# A nanobody against an AraC effector-binding domain

The target is an AraC effector-binding domain-containing protein from Macrococcus, possibly just one domain of it.

Target sequence: MRGGRIVNYHEVSVEAITLVGECVHYETASEARRSIQSYWQDFKARGKAEALESYRNQQIDGFVGVLIPKPNDRLDYMIAVSSDQDPVEFETRKLPAGRYLIFEAEGPLPFKLREVMDAIHHDFLPKSSYNLREAPIMEHYPSGDTQSADYLSEIWIPVE

Starting nanobody: QVQLQESGGGLVAAGGSLRLSCAASGNISRLAVVGWYRQAPGKERELVASITRSGITKYADSVKGRFTISRDNAKNTVYLAMASLKPEDTAVYYCAAIDLKKNVENVNNPEAYDYWGQGTQVTVSS

Structure prediction before any mutation:
């Protein structure tokens, strides 16, 4: 019996989003899971987080991690902000308007977000009647102390 | 338990502007959704605007382009800026919120909201 794996979510309709950021390519989802934290550390160490934040608009606070599935179990991962610009030093990706389930993860990164992501895939989605849209899953990292027990991050699951 | 307190209502001429404020007794980052509802005499409550914790907004068609919802975490307050007001906007306006710990399948459903303010009257003349 798994105790305490209750996930809180709410369904919202979201306007079209333009994301600006940097994308990396992983050969498998398992490689991505092992590597994404190090990628964030490298991204910040290269000064890219500060540069990217200068392009952020007010649609989404903070940063977004975008999980883009590819054929043959490959995964692309994008660190992004919402933006009205198309700067040459970053990649731009447009997401259409659509419905999302937004799951809240309370606790320090990366552990709590991983727990919620696992619960979504193993506990929630198999039992739900929702149909997934062909759109990326997004991790939302609002401004704040990511090591706080009270830090609130989000996972956005695109649904029809 | 969170308490919500509206302010900023009043009497205004058609074409005018008002800004409503909703102050929360707790941290508004702990509220998954904050919404503004209104109820005119003899009518059902209707959602006017909502804003999620992540800043995603939604508006009723009747107010799109005239009203703006925003949040200010430093002031622990959600605002509804109303411009180009019409007599049809006359109503009691309520601030409402959904607790972050609650699962909600439809954020537009008033039964989903855990906390409600007492309301503030907006009257738009002629």
């Amino acid at each position: 019996m798994r105790g305490g794996r209750i996930v809180n979510y709410h369904e919202v309709s979201v306007e079209a989003i333009t994301l600006v950021g940097e994308c990396v390519h992983y050969e498998t989802a398992s490689e991505a899971r092992r590597s994404i934290q190090s990628y964030w550390q490298d991204f910040k160490a290269r000064g890219k987080a500060e540069a990217l934040e200068s392009y952020r608009n007010q649609q989404i606070d903070g940063f977004v991690g975008v999980l883009i599935p590819k054929p043959n179990d490959r995964l692309d991962y994008m660190i992004a902000v919402s933006s009205d610009q198309d700067p040459v030093e970053f990649e731009t990706r447009k997401l259409p308007a659509g419905r999302y389930l937004i799951f809240e993860a309370e606790g320090p990164l990366p552990f709590k977000l991983r727990e919620v992501m696992d619960a979504i895939h193993h506990d929630f989605l198999p039992k739900s009647s929702y149909n997934l849209r062909e759109a990326p899953i997004m991790e939302h990292y609002p401004s704040g102390d990511t090591q706080s027990a009270d830090y609130l991050s989000e996972i956005w699951i695109p649904v029809e | 338990q969170v308490q919500l307190q509206e302010s900023g209502g009043g009497l205004v001429a058609a074409g005018g502007s008002l800004r409503l404020s909703c102050a929360a007794s707790g941290n508004i980052s702990r509220l998954a959704v904050v919404g503004w509802y209104r109820q005119a005499p003899g009518k059902e409550r209707e959602l006017v605007a909502s804003i999620t914790r992540s800043g995603i907004t939604k508006y009723a068609d009747s107010v799109k382009g005239r009203f703006t919802i925003s949040r200010d975490n430093a002031k622990n307050t959600v605002y509804l800026a109303m411009a180009s007001l019409k007599p049809e906007d006359t109503a009691v306006y309520y601030c409402a919120a959904i607790d972050l710990k609650k699962n909600v399948e439809n954020v537009n459903n008033p039964e989903a909201y855990d906390y409600w303010g007492q309301g503030t009257q907006v009257t738009v003349s002629s």

Residues are numbered sequentially along each chain, not by an antibody scheme. All structures and binding effects here are model predictions, and experiments might disagree.

At the start, the binder's CDR3 follows target residues V7 to V12, with binder V104 pairing its backbone with target Y9 and E11. Binder R30 in CDR1 forms a salt bridge with target E106, while R53 in CDR2 bridges to target E104 and E154. Binder I56 rests against target V14 and W156.

Each candidate edits the best design so far and is compared with it.

## CDR2 and nearby anchors

Problem: Do R30->E and S54->F together weaken predicted binding?

Solution: Yes, it is weaker, with no reliable pose. Glutamate puts a negative charge where R30 paired with target E106, and phenylalanine adds bulk where S54 grazed target H140 and W156. Either could be responsible.

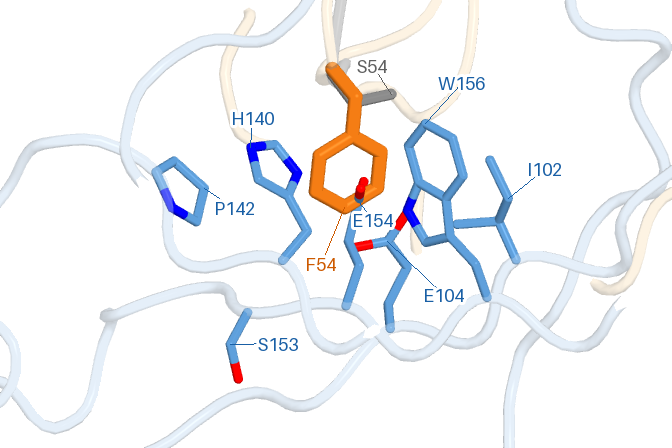
S54->F, overlaid on the earlier pose near target H140, E154 and W156, with the old side chain gray, the new orange and target residues blue. Dashes in these pictures mark polar contacts in a single prediction; the discussion ignores those that don't recur across predictions.

Problem: Is S54->P tolerated without loss of predicted affinity?

Solution: No, predicted affinity falls and the pose becomes uncertain. Serine only brushes the target, so proline's rigid backbone and missing amide hydrogen may be what disturbs CDR2.

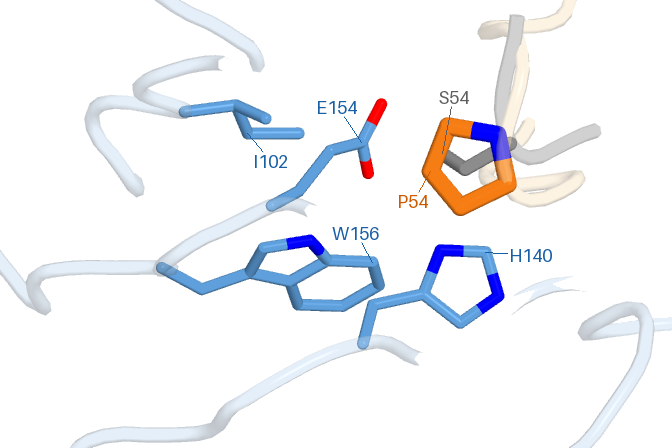
S54->P near target I102, H140, E154 and W156.

Problem: Is V104->N in CDR3 beneficial, detrimental or neutral?

Solution: Detrimental in the prediction, with no dependable pose. Valine lies against target H10 and suits an extended backbone. Polar asparagine probably supports the pairing with target Y9 and E11 less well.

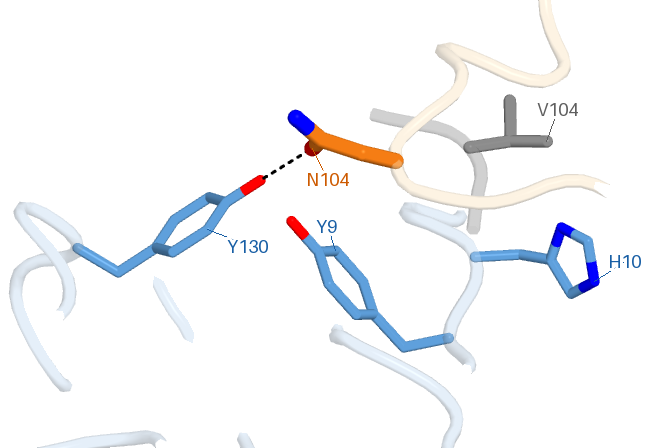
V104->N near target Y9, H10 and Y130.

Problem: Does T52->I in CDR2 improve predicted binding, or is it a liability?

Solution: It improves predicted binding greatly and is carried forward. Threonine hardly reaches target H10 and V12, whereas isoleucine packs against V12, plausibly filling a hydrophobic gap. Binder R30 also gains contact with target L152.

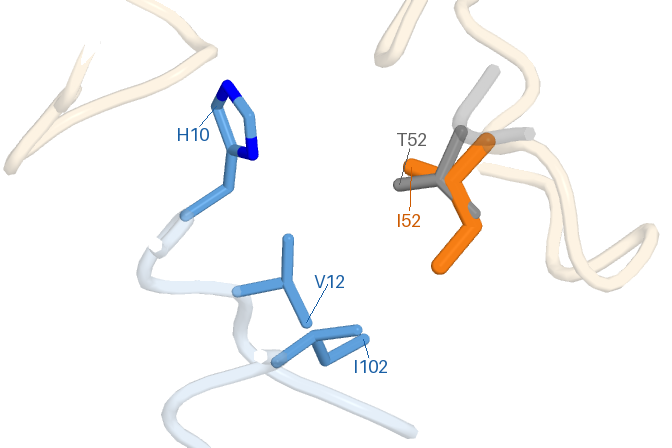
T52->I near target H10, V12 and I102.

Problem: Does S54->A make the nanobody a weaker predicted binder?

Solution: No, a stronger one, and alanine stays. In this background both residues pair their backbone with target D61 and touch target W156, so the hydroxyl seems dispensable in a spot suited to a small residue. Binder E105 also picks up a hydrogen bond to target Y9.

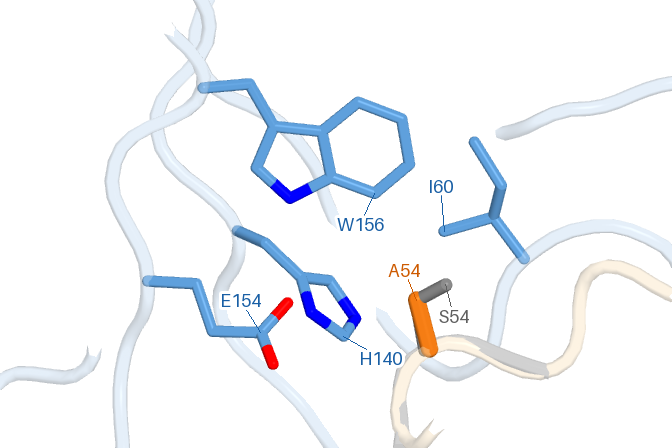
S54->A near target I60, H140, E154 and W156.

## Along CDR3

Problem: Is L100->I tolerated without loss of predicted affinity?

Solution: Yes, predicted affinity is about unchanged, and leucine stays. Both isomers cover target E104 and L152. A new contact between binder N103 and target R5 brings no evident gain.

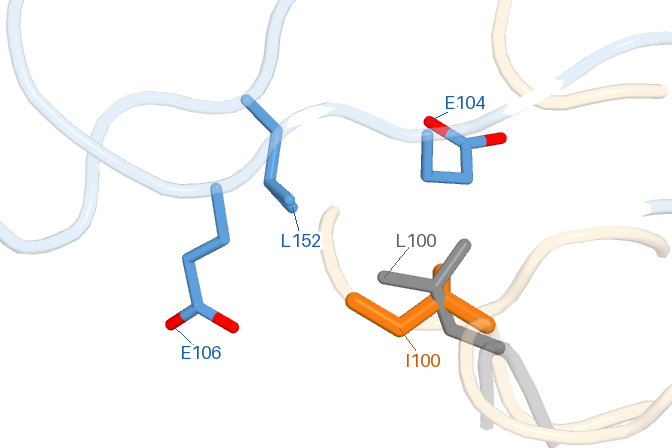
L100->I near target E104, E106 and L152.

Problem: Which label fits K101->Y: beneficial, detrimental or neutral?

Solution: Strongly detrimental in the prediction, leaving no trustworthy pose. Lysine only skims target N8, so lost contacts do not explain this. The ring may fit poorly in the loop as it stands.

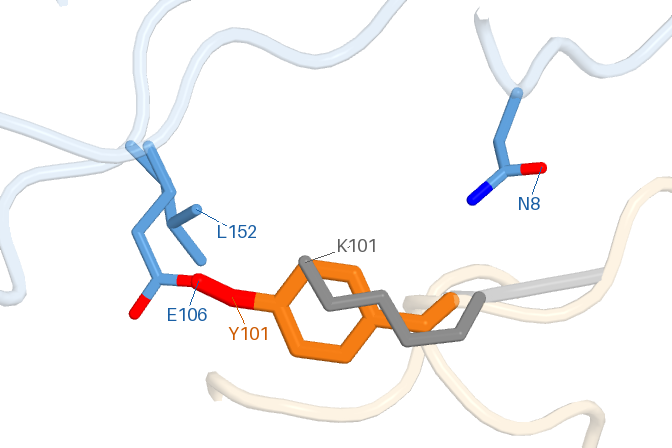
K101->Y near target N8, E106 and L152.

Problem: Do V33->P, K58->R and K102->F, one in each CDR, help or hurt predicted binding?

Solution: They hurt it badly, and the pose is unresolved. V33 has no lasting target contact, K58 grazes target S13, and K102 grazes target N8 and Y9. Altered loop shape could be the cause, but no single edit can be blamed.

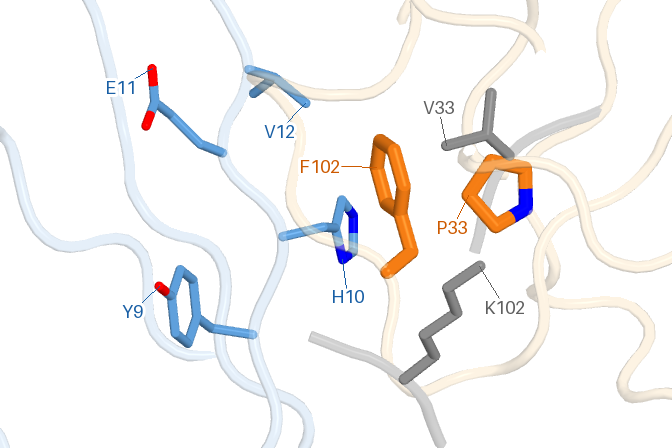
K102->F and V33->P, overlaid on the earlier pose near target Y9, H10, E11 and V12.

Problem: Does N103->I weaken predicted binding?

Solution: Yes, by a wide margin, with no reliable pose. Asparagine rests on target Y9 and hydrogen-bonds to its backbone. Isoleucine's branched, nonpolar side chain offers no such bond.

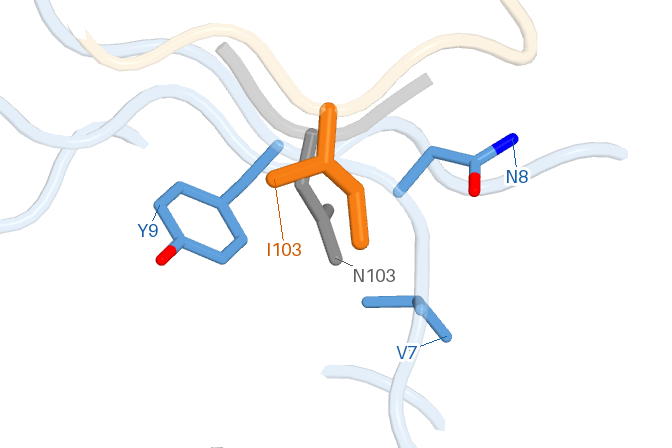
N103->I near target V7, N8 and Y9.

Problem: Can N103->P be made without losing predicted affinity?

Solution: No, the predicted loss is large, and the pose is again uncertain. Proline cannot donate a hydrogen bond to target Y9, and it constrains the backbone beside binder V104. Both substitutions suggest that polarity matters here.

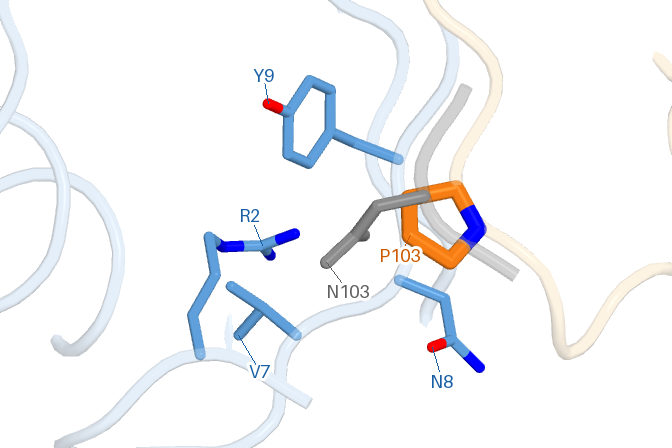
N103->P near target R2, V7, N8 and Y9.

Problem: Are D99->S, L100->I and K101->Y together beneficial, detrimental or neutral?

Solution: Beneficial in the prediction, and all three are kept. Unlike aspartate, S99 engages the target, through a backbone hydrogen bond to H10. I100 preserves leucine's packing, while Y101 lies against target E106 and hydrogen-bonds to it. Binder R30 gains a salt bridge and a hydrogen bond with target D150.

Tyrosine alone was harmful and isoleucine alone neutral, so context matters. Serine may help the loop accommodate the ring, but it is never tested alone.

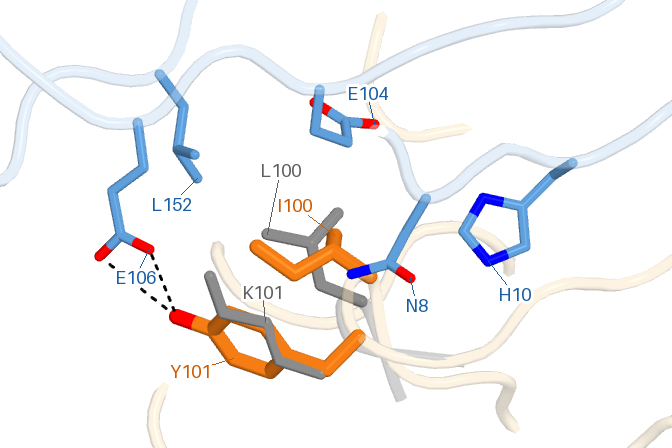
L100->I and K101->Y near target N8, H10, E104, E106 and L152.

## CDR1 and its partner loops

Problem: Is R30->S an improvement or a liability?

Solution: It is a major predicted liability, with no dependable pose. Arginine bridges target E106 and D150 and lies on target L152. Serine lacks both the charge and the reach, which probably explains the loss.

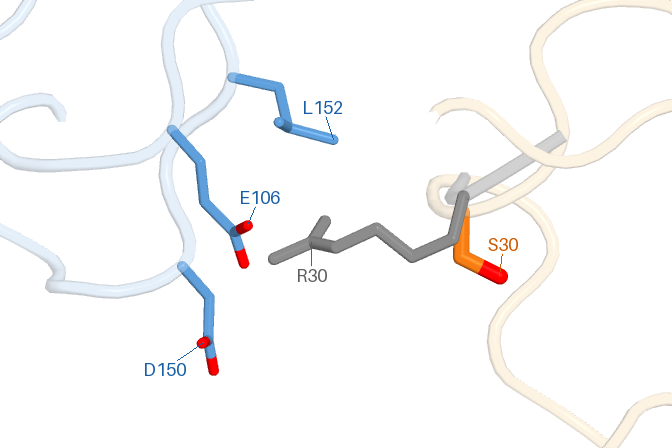
R30->S near target E106, D150 and L152.

Problem: Do R30->I, R53->K and Y101->F weaken predicted binding?

Solution: Yes, severely, and no pose is convincing. Isoleucine cannot form R30's salt bridges, lysine offers fewer hydrogen-bond donors to target E104 and E154, and phenylalanine lacks tyrosine's hydroxyl for bonding to target E106. Their separate costs are unknown.

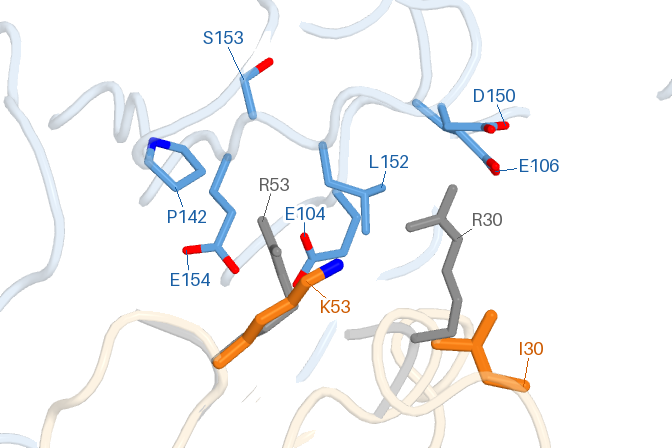
R53->K and R30->I, overlaid on the earlier pose near target E104, E106, D150, L152 and E154.

Problem: Are A32->T, I52->L and Y101->L tolerated without loss of predicted affinity?

Solution: No, predicted affinity drops sharply. T32 keeps alanine's contact with target H10 and adds a hydrogen bond to target E104. Position 52, by now resting on target W156, shifts to target V12 as leucine. L101 still touches target E106 but trades the hydrogen bond there for a backbone bond to target E104.

Binder R30 also loses its salt bridge to target D150 and its packing on target L152. These losses may outweigh the new bonds, though no one edit is isolated.

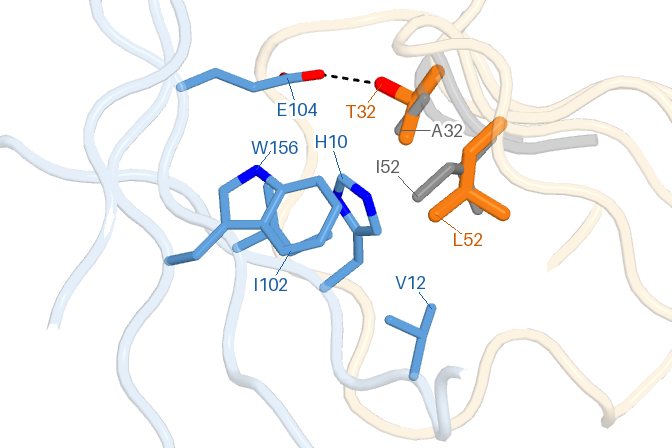
I52->L and A32->T near target H10, V12, I102, E104 and W156.

Problem: Is S29->G beneficial, detrimental or neutral?

Solution: Neutral in the prediction, so serine stays. Both residues merely brush target L152, suggesting a peripheral position.

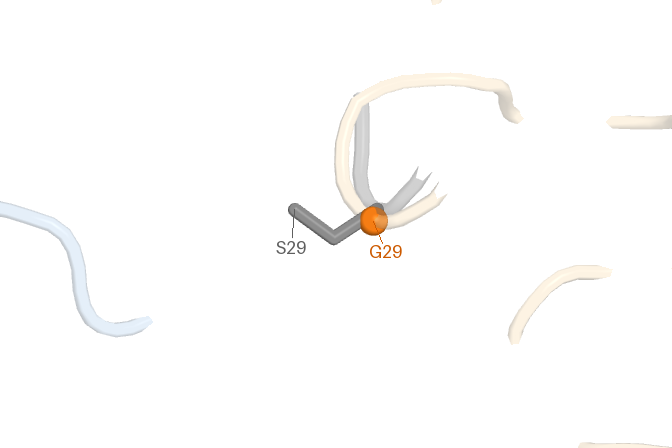
S29->G, with no target residue close enough to draw.

Problem: Do S29->N and N103->S improve predicted binding, or are they a liability?

Solution: They improve it, and both are kept. N29, like serine, hardly touches target L152. S103 preserves asparagine's contacts with target Y9 and adds a hydrogen bond to target N8. Binder Y101 gains a backbone bond to target N8, and binder R53 packs against target E104. The contacts point toward position 103, but the edits are not tested separately.

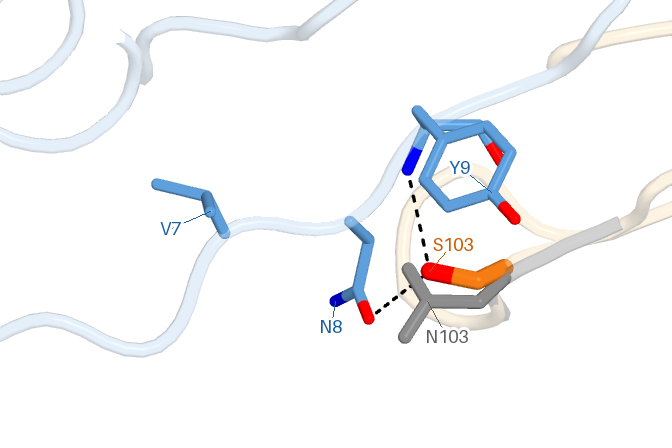
N103->S near target V7, N8 and Y9.

## The whole interface

The best design overall carries S29->N, T52->I, S54->A, D99->S, L100->I, K101->Y and N103->S. Its predicted binding is far better than the start's, with a confidently modelled interface.

Final nanobody: QVQLQESGGGLVAAGGSLRLSCAASGNINRLAVVGWYRQAPGKERELVASIIRAGITKYADSVKGRFTISRDNAKNTVYLAMASLKPEDTAVYYCAAISIYKSVENVNNPEAYDYWGQGTQVTVSS

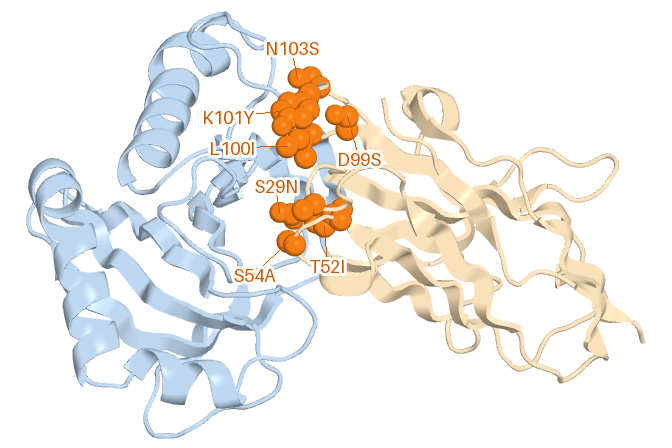
The final complex, with the target pale blue, the binder pale orange and side chains that differ from the start as orange spheres.

The predictions favor long, positively charged side chains against the target's acidic patch. Binder R30 serves target E106 and D150, and binder R53 serves target E104 and E154, although R53 is never changed alone.

Near target V12 and W156, they favor hydrophobic isoleucine at binder position 52 and small alanine at 54, with I56 covering target V14 and W156. Along target N8 to E11, they favor a small polar residue at binder position 103 and valine at 104 to support backbone pairing. Binder position 100 accepts leucine or isoleucine against target L152, while Y101 is favored only alongside S99 and I100.

The predictions argue against removing R30's charge, placing proline at 54 or 103, isoleucine at 103 or asparagine at 104, and introducing Y101 on its own.